# Mutating an antibody Fv against a Cuscuta epithymum papain-family protein

The target is the peptidase C1A papain C-terminal domain-containing protein from Cuscuta epithymum, possibly just one domain of it.

Target sequence (residues unprefixed): MHDAGSCWAFSAVAAVETLLWLKINHRLVNLSEQVILNCGVAFSSSGCTGDQFSVAFDVVQQIGIPSDEFFPYLGGSKGSCDLKTIAAVGYKIGGYTEIQGSPRERAVLDVVRNQPVSVSINGGTHNFQHYKGDIFDDPSCSASPEDQNHGVTIVGFGTSNNGKKYWKVKNSWGKTWGEDGYMRIARDQGRCGIATEAYYPNGPI

Starting Fv (heavy chain H:, light chain L:, each numbered sequentially): VH: EVQLLESGGDLIQPGGSLRLSCAASGVTIVRKEMSWVRQAPGKGLEWVSIIDYGGSTYYADSVKGRFTISRDNSKNTLYLQMHSLRAEDTAVYYCARPYASAKNRVWGKGTTVTVSS VL: DIVMTQSPSFLSASVGDRVTITCRASQGLDMAVAWYQQKPGKAPKLLIQAMLFLASGVPSRFSGSGSGTEFTLTISSLQPEDFATYYCQQTYSYRTTFGQGTKVEIK

Co-folded model of the target and the binder:
């Protein structure tokens, strides 16, 4: 998997898939991350940008995103951006918002009550990469904005029996990682810099 | 909404130094591309410098070695440190996001640098 | 650096005219071209991003087109507020260079 564009694309797509499920027909539609990779150049340089979520959502808003069966994932390799085909069969969003406010995790909570939120995170530490379960609360996981190297989707939140607040996070490293591909991570602690950068798609057109 | 606000422009003698600031709101500028563009009186737009998402810096040949772009994550602020200023550096300096985010593609209102004796 | 050559440098036109401004790049840019409008004393205003897509609030009389190394901004029916200077910009590389500008003046 190519590390610069793929994880952010998966997070953005997961947020759009969930929005479509919530707002339209309650049908599961697997959308094409490959279209994000192929068409992202229209909204960024020929390389990766630090504005990966906004680029991904720009593609969905301006060009559209079809189901994965039309444009299957190529393992991180870029393909061509076929505007005519994508426009004919793709779904669009009305826009997107970068969450602002202080404390940032409180602002994110207000949105997560109603829909998922794509966030950057420090996913590069040994303990994060080998996470197996329970609420992740490793203070050695840097919260520095410079260390934000991974994109995930916050899909829920909760409080454990002993009062520990957490986010429920969907990762893109398969079901053998964490809790069936999900993570519970400490909430309101700034852990791993979660929510330093947070985006959500705005309703359908 | 995204806003960029430049400051630090001044009247300065040739050979002098000046630091421009660009305060950003509505967007987190760390690990995002940010640029400076200038416009001399009566002239066109001239790209000056960019910092990429990984922190690498790039400069127009006319300013290379004299200007340094940087950012301060804690203040969400972009800087342009200018040394050895020349008359031809006289311009309005704009802070801009060069890459396309539909909501984030904005320019500041500019800050004026005048280099004269 | 990628050189953006803009033509014409000046254009005299009347309200209602169709106006076409061309920008030629020294290499292929795919869709990485933006167009700006600038009025005296003001910051540039984005009109078109990614060759084709109108920025929010930009009237539909503006359109962008192109392929390869040649890119065009078209104003289908010139209005009084459209008399301004127009710039193309390549965003293909981090050294994001501009065309020299086209001043559109009232005839």
């Amino acid at each position: 998997m190519h590390d610069a564009g793929s994880c952010w694309a998966f997070s953005a797509v997961a947020a759009v898939e969930t929005l479509l499920w919530l707002k339209i027909n309650h049908r599961l539609v697997n959308l094409s991350e490959q279209v994000i990779l192929n068409c992202g150049v229209a909204f960024s340089s020929s390389g990766c940008t630090g504005d990966q979520f906004s680029v991904a959502f720009d593609v969905v808003q301006q060009i559209g995103i079809p189901s994965d069966e039309f444009f299957p994932y190529l393992g991180g390799s870029k393909g061509s951006c076929d505007l005519k085909t994508i426009a004919a069969v793709g779904y669009k969003i009305g826009g997107y918002t970068e969450i602002q406010g202080s404390p940032r995790e409180r602002a994110v909570l207000d949105v997560v009550r109603n829909q998922p939120v794509s966030v950057s995170i420090n996913g590069g530490t040994h303990n994060f990469q080998h996470y197996k379960g329970d609420i992740f609360d490793d203070p050695s996981c840097s919260a520095s904005p410079e260390d934000q190297n991974h994109g995930v989707t916050i899909v829920g939140f909760g409080t454990s029996n002993n009062g520990k607040k957490y986010w429920k996070v969907k990762n893109s490293w398969g079901k053998t990682w964490g809790e069936d591909g999900y993570m519970r991570i400490a909430r309101d602690q700034g852990r791993c810099g979660i929510a330093t950068e947070a985006y959500y798609p705005n309703g359908p057109i | 909404e995204v806003q960029l606000l430049e400051s630090g422009g001044d009247l300065i003698q040739p050979g002098g130094s000046l630091r421009l600031s660009c305060a950003a709101s509505g967007v987190t500028i760390v690990r995002k591309e940010m640029s400076w563009v200038r416009q001399a009186p009566g002239k066109g737009l001239e790209w000056v410098s960019i910092i990429d998402y990984g922190g690498s810096t790039y400069y127009a040949d006319s300013v290379k070695g004299r200007f340094t772009i940087s950012r301060d994550n804690s203040k969400n602020t972009l800087y342009l440190q200018m040394h050895s200023l020349r008359a031809e550096d006289t311009a309005v300096y704009y802070c801009a996001r060069p890459y396309a985010s539909a909501k984030n593609r904005v320019w500041g209102k500019g800050t004026t640098v005048t280099v004269s004796s | 650096d990628i050189v953006m050559t803009q033509s014409p440098s000046f254009l005299s036109a009347s309200v209602g005219d169709r106006v076409t401004i061309t920008c030629r790049a020294s290499q292929g840019l795919d869709m990485a071209v933006a167009w700006y409008q600038q009025k005296p004393g003001k910051a540039p205003k984005l009109l078109i991003q990614a060759m084709l897509f109108l920025a929010s609030g930009v009237p539909s009389r503006f359109s962008g087109s192109g392929s390869g190394t040649e890119f065009t901004l078209t104003i289908s029916s010139l209005q009084p507020e459209d008399f301004a200077t127009y710039y193309c910009q390549q965003t293909y590389s981090y050294r994001t260079t501009f065309g020299q500008g086209t001043k559109v003046e009232i005839k």

All structures and binding outcomes here come from computed models of the complex, and none is measured.

## Heavy CDR1 and light CDR3

The first mutant carries H:Gly26 to Ser, H:Arg31 to Gly, H:Lys103 to Asn and L:Tyr92 to Phe, and is predicted to bind far more weakly than the starting design. It has no reliable pose. Originally, H:Arg31 hydrogen-bonds to the Gln148 backbone and L:Tyr92 rests on Ser46, while the other two positions only graze the target. Removing the arginine side chain is a plausible cause, though it is not tested alone.

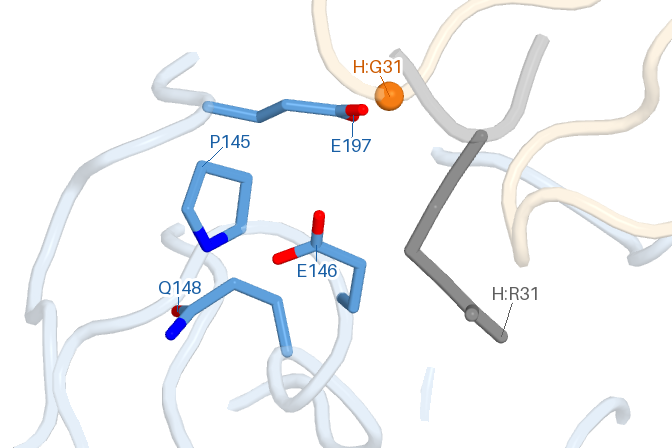
H:Arg31 to Gly near Pro145, Glu146, Gln148 and Glu197, with the old side chain gray, the new one orange and target residues blue. Here and below, any dashes link polar atoms that lie close in one sampled model; the text counts only contacts that most of the models share.

For H:Glu33 to Tyr, H:Ser101 to Lys and L:Tyr92 to Trp together, we'd expect much weaker binding than the starting design's. H:Glu33 originally brushes Thr49 and Gly50, H:Ser101 hydrogen-bonds to Tyr96, and L:Tyr92 meets Ser46. Every replacement is larger, so crowding may explain why no convincing complex forms.

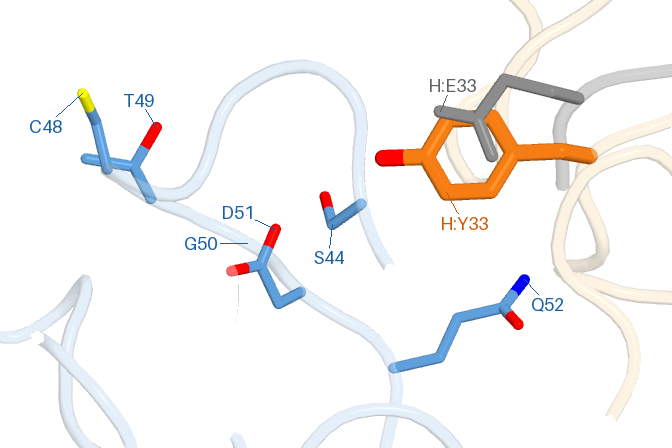
H:Glu33 to Tyr beside Ser44 and the stretch from Cys48 to Gln52.

H:Asn104 to Thr with L:Tyr92 to Leu is a probable wash. The threonine gains a faint touch on Asp51, and the leucine trades packing on Ser46 for a glancing contact with Ser45. An aromatic ring at L:92 appears dispensable. The starting design remains the current lead.

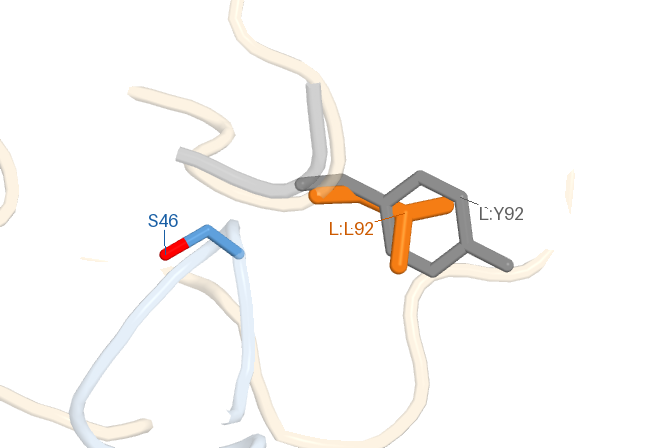
L:Tyr92 to Leu next to Ser46.

The L:Thr91 to Ile mutation hurts predicted binding and leaves the pose uncertain. The threonine only skims Ser44 and Ser45, so lost contacts explain little. A larger side chain without a hydroxyl may fit this spot poorly.

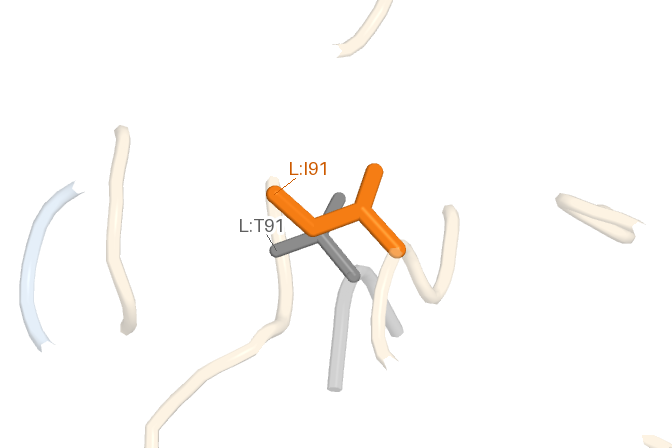
L:Thr91 to Ile, with no target residue close enough to be drawn.

## The acidic patch and the hydrophobic patch

Under H:Lys32 to Arg and L:Phe53 to Ala, modelled binding is severely impaired, with no dependable pose. The lysine forms a salt bridge with Glu197, and the phenylalanine lies against Phe43, Gln62 and Ile63. Arginine keeps the charge, whereas alanine removes most of a hydrophobic contact surface. That makes alanine the likelier culprit, though the pair cannot be separated.

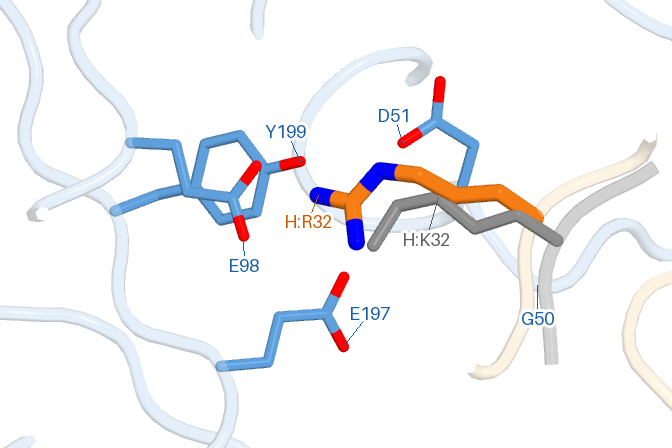
H:Lys32 to Arg, laid onto the earlier design's pose, near Asp51, Glu98, Glu197 and Tyr199.

A mutant carrying only L:Phe53 to His is predicted to fall far short of the current lead. It too lacks a reliable pose. Histidine keeps a ring but is smaller and more polar, suggesting that the surface around Phe43 and Ile63 needs a nonpolar partner.

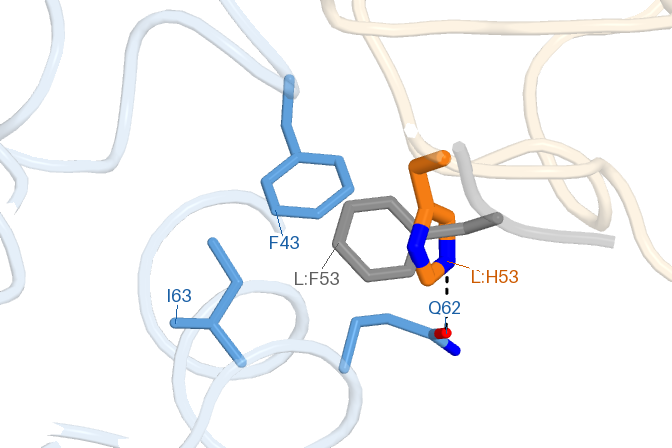
L:Phe53 to His beside Phe43, Gln62 and Ile63.

With L:Met31 to Leu in light CDR1, we'd expect stronger binding than the current lead's. Both side chains pack against Ala42 and Leu83, so no new contact explains the gain. The less flexible leucine may fill this nonpolar site at a lower entropic cost. This mutant becomes the current lead.

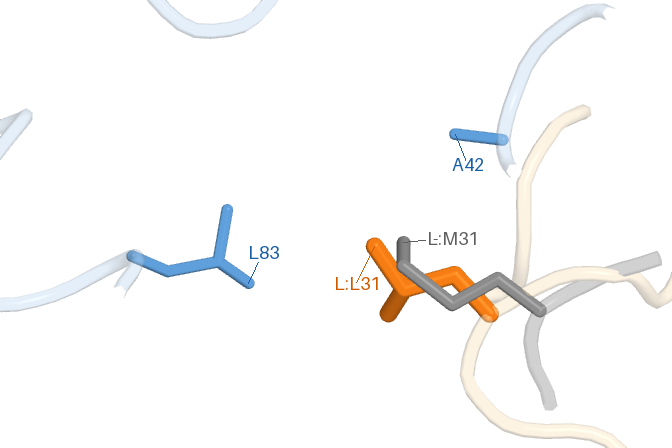
L:Met31 to Leu against Ala42 and Leu83.

## Around the serine-rich loop

H:Gly54 to Arg with L:Ser93 to Pro is a probable improvement. Neither H:54 residue makes a lasting contact, and proline only brushes Ser45, as serine did. The differences lie elsewhere: H:Glu33 now packs on Ser44 and hydrogen-bonds to the Ser45 backbone, H:Arg31 shifts its packing from Gln148 to Glu197, and L:Tyr92 loses a backbone hydrogen bond with Ser46. Altered loop shapes may be reseating the antibody. Both mutations carry forward.

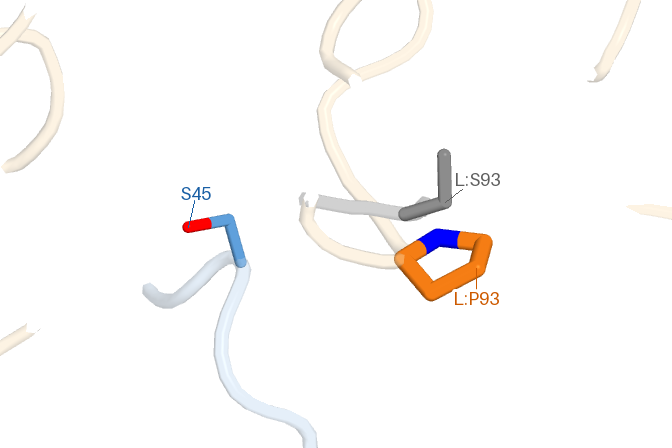
L:Ser93 to Pro near Ser45.

Combining H:Ser101 to His with L:Thr91 to Gln greatly hurts predicted binding. In the current lead, the serine rests on Tyr96 and the threonine skims Ser44 and Ser45, but the mutant cannot be placed with confidence. Either larger side chain could be responsible, since earlier mutants that enlarge these positions also lose their pose.

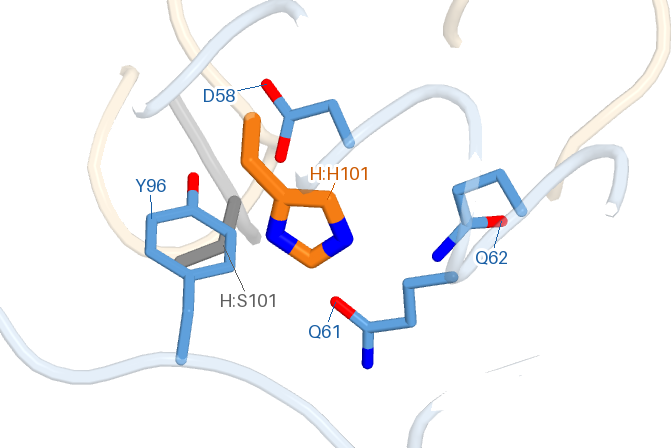
H:Ser101 to His among Asp58, Gln61, Gln62 and Tyr96.

Under H:Ile50 to Asn, H:Tyr99 to His and H:Ser101 to Asn, modelled binding is preserved. H:50 still just reaches Ser45, and H:101 still packs on Tyr96. Histidine settles against Phe43, where tyrosine only grazed Ala42, Phe43 and Ser45. H:101 seems to tolerate a modestly larger polar residue. The current lead is unchanged.

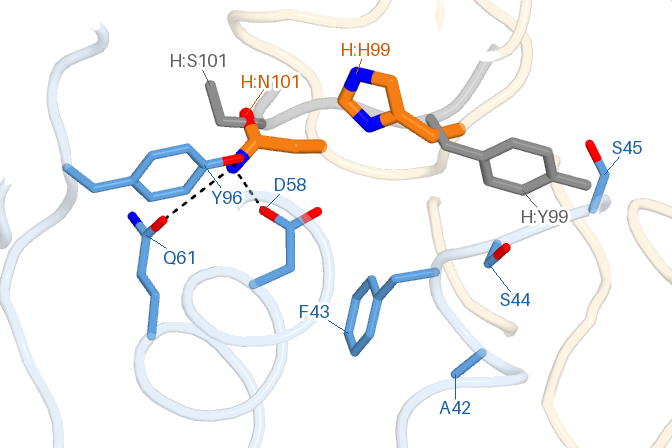
H:Tyr99 to His and H:Ser101 to Asn, with Ala42 through Ser45, Asp58, Gln61 and Tyr96.

The mutant with H:Tyr53 to Arg, L:Leu52 to Trp and L:Thr96 to Ser is predicted to bind far less well than the current lead. The tyrosine packs on Ser46, Cys48, Asp51 and Gln52 and hydrogen-bonds to Asp51. Arginine adds salt bridges to Asp51 and Glu197 but gives up Ser46 and Cys48. Meanwhile H:Arg31 leaves Trp8, Asp51 and Glu197 for Gln148, so the two arginines may be competing for one acidic patch. The light-chain positions have little contact before or after.

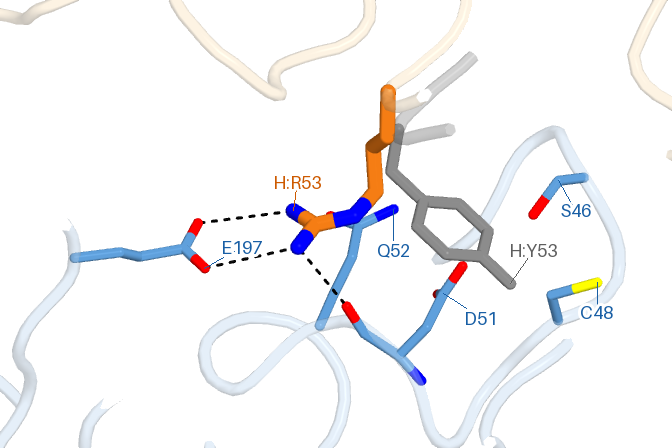
H:Tyr53 to Arg with Ser46, Cys48, Asp51, Gln52 and Glu197.

For H:Glu33 to Asp, we'd expect weaker binding than the current lead's. Glutamate hydrogen-bonds to the side chains of Ser44, Ser45 and Gln52 and to the backbone of Ser45 and Ser46. The shorter aspartate retains only its bond to Ser45. Light CDR3 also loosens, with L:Tyr92 leaving Ser46 and Gly47 and L:Tyr94 losing its backbone bond to Ser45.

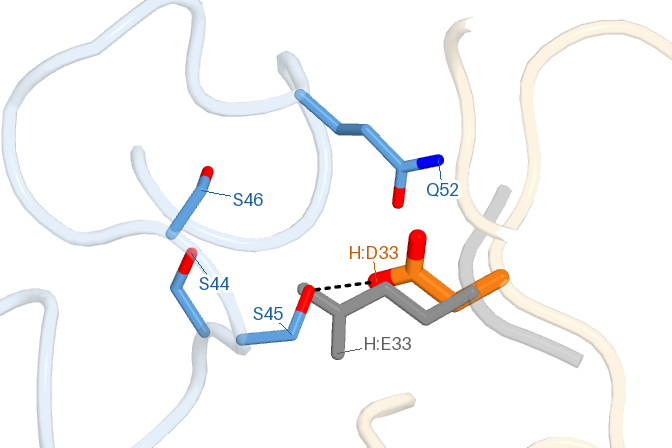
H:Glu33 to Asp beside Ser44, Ser45, Ser46 and Gln52.

H:Glu33 to Asp, now joined by H:Ala102 to Asn and L:Ala32 to Lys, is a probable improvement. Aspartate again bonds only to Ser45, and the asparagine newly brushes Gln61 and Gln62. Where L:Ala32 barely reached Val41, lysine packs on it and hydrogen-bonds to the backbone of Val41 and Ser44. L:Pro93 also settles onto Ser45 and Ser46, although L:Leu31 slips off Leu83.

Since aspartate alone is unfavorable, the added pair must more than compensate, most plausibly through the lysine's reach to backbone carbonyls. All three mutations enter the current lead.

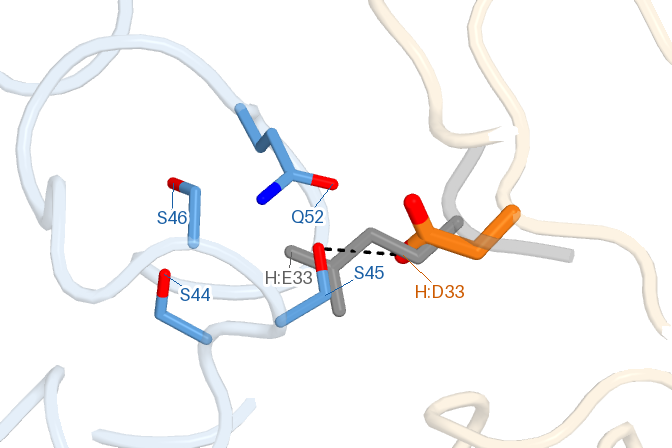
H:Glu33 to Asp in the triple mutant, with Ser44, Ser45, Ser46 and Gln52.

## Heavy CDR3 and positions behind the interface

The combination of H:Met34 to Leu, H:Tyr58 to Asp, H:Tyr99 to His and L:Tyr92 to Gly helps predicted binding. Only H:99 contacts the target steadily, and histidine extends its packing from Ser45 to Phe43 and Ser44. L:Leu31 regains Leu83 and L:Tyr94 recovers its backbone bond to Ser45, while H:Thr28 and L:Lys32 lose hydrogen bonds to Glu98 and Val41, respectively. The histidine also appeared in a neutral mutant, so it cannot take sole credit. All four mutations are kept.

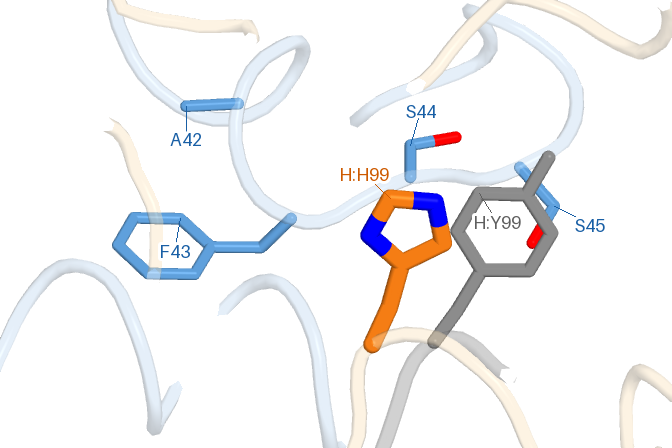
H:Tyr99 to His alongside Ala42, Phe43, Ser44 and Ser45.

Under H:Pro98 to Ile, H:Arg105 to His and L:Val33 to Leu, modelled binding is improved. The proline only grazed Ser45, and none of the new residues holds a target contact. Elsewhere, H:Arg31 gains packing on Gln148, H:Tyr53 hydrogen-bonds to Ser46, and H:Ser101 hydrogen-bonds to Gln62. The benefit is probably indirect, through the positioning of the loops. This becomes the current lead.

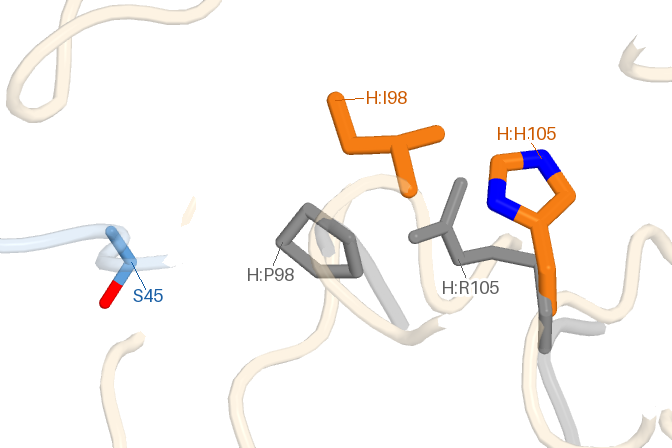
H:Pro98 to Ile and H:Arg105 to His, with Ser45.

## The CDR1 and CDR2 loops of both chains

A mutant carrying H:Arg31 to Lys, L:Leu31 to Trp and L:Ala50 to Tyr is predicted to underperform the current lead by a wide margin. Arginine packs on Trp8, hydrogen-bonds to the Gln148 backbone and forms a salt bridge with Glu197, whereas lysine merely brushes Pro145 and Gln148. Tryptophan keeps Leu83 but loses Ala42. Tyrosine exchanges alanine's contact on Phe43 for Ala42, Ile63, Leu83 and a hydrogen bond to the Cys39 backbone. Charge alone seems insufficient at H:31, and the two large rings may also disturb the fit.

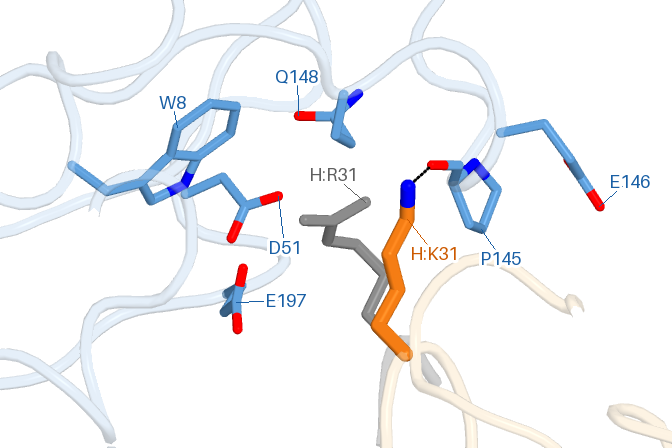
H:Arg31 to Lys among Trp8, Asp51, Pro145, Glu146, Gln148 and Glu197.

For H:Tyr53 to Ser, H:Arg54 to His, H:Asn104 to Asp and L:Phe53 to Leu, we'd expect weaker binding than the current lead's. Serine keeps Gln52 but loses the tyrosine's hydrogen bonds to Ser46 and Asp51. Leucine keeps Ile63 but loses Gln62. The histidine and aspartate turn faint contacts into hydrogen bonds, with Asp51 and Tyr96 respectively, and H:Thr28 returns to Glu98. These gains apparently do not offset losing both aromatic rings and H:Arg31's packing on Gln148 and Glu197.

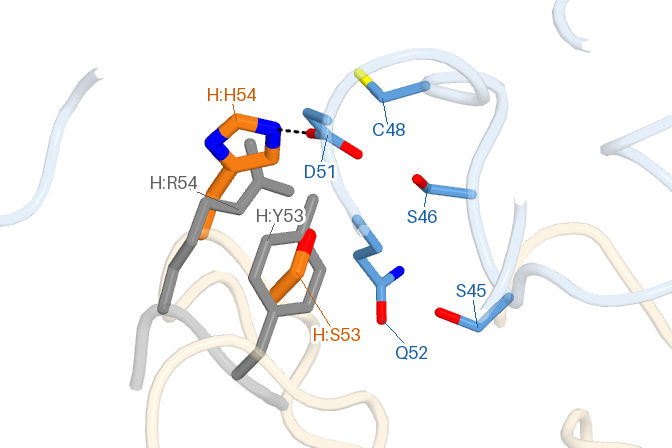
H:Tyr53 to Ser and H:Arg54 to His near Ser45, Ser46, Cys48, Asp51 and Gln52.

## The final design and the target's preferences

The best design is the lead completed by H:Pro98 to Ile, H:Arg105 to His and L:Val33 to Leu. It has a confidently modelled interface and is predicted to bind far better than the starting Fv.

Final sequence: VH: EVQLLESGGDLIQPGGSLRLSCAASGVTIVRKDLSWVRQAPGKGLEWVSIIDYRGSTDYADSVKGRFTISRDNSKNTLYLQMHSLRAEDTAVYYCARIHASNKNHVWGKGTTVTVSS VL: DIVMTQSPSFLSASVGDRVTITCRASQGLDLKLAWYQQKPGKAPKLLIQAMLFLASGVPSRFSGSGSGTEFTLTISSLQPEDFATYYCQQTGPYRTTFGQGTKVEIK

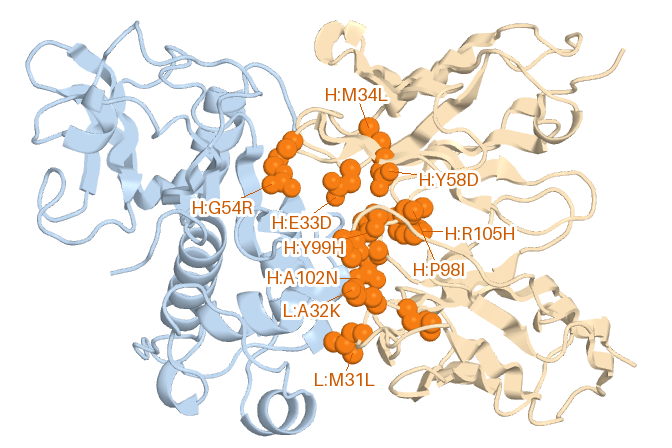
The whole final complex, with the target pale blue, the binder pale orange and side chains that differ from the start as orange spheres.

On the target's hydrophobic patch, the predictions favor leucine at L:31 against Ala42 and Leu83, and phenylalanine at L:53 against Gln62 and Ile63, with the small L:Ala50 on Phe43. On the acidic side, they favor arginine at H:31, spanning Trp8, Gln148 and Glu197, beside H:Lys32, which now pairs with Glu98.

Between these areas, the loop from Ser44 to Gln52 suits hydrogen-bonding partners: tyrosine at H:53, an acid at H:33 and the backbone of L:Tyr94, with H:His99 and L:Pro93 packing alongside. The shorter acid at H:33 is favored only in a design that also carries L:Lys32 and H:Asn102. A small polar residue at H:101 can reach the target's Asp58 and Gln62.

The predictions argue against a polar ring at L:53 and a larger side chain at L:91. Less certainly, because these mutations come in groups, they disfavor replacing H:Arg31 or H:Tyr53 and adding bulk at H:33, H:101, L:31 or L:50.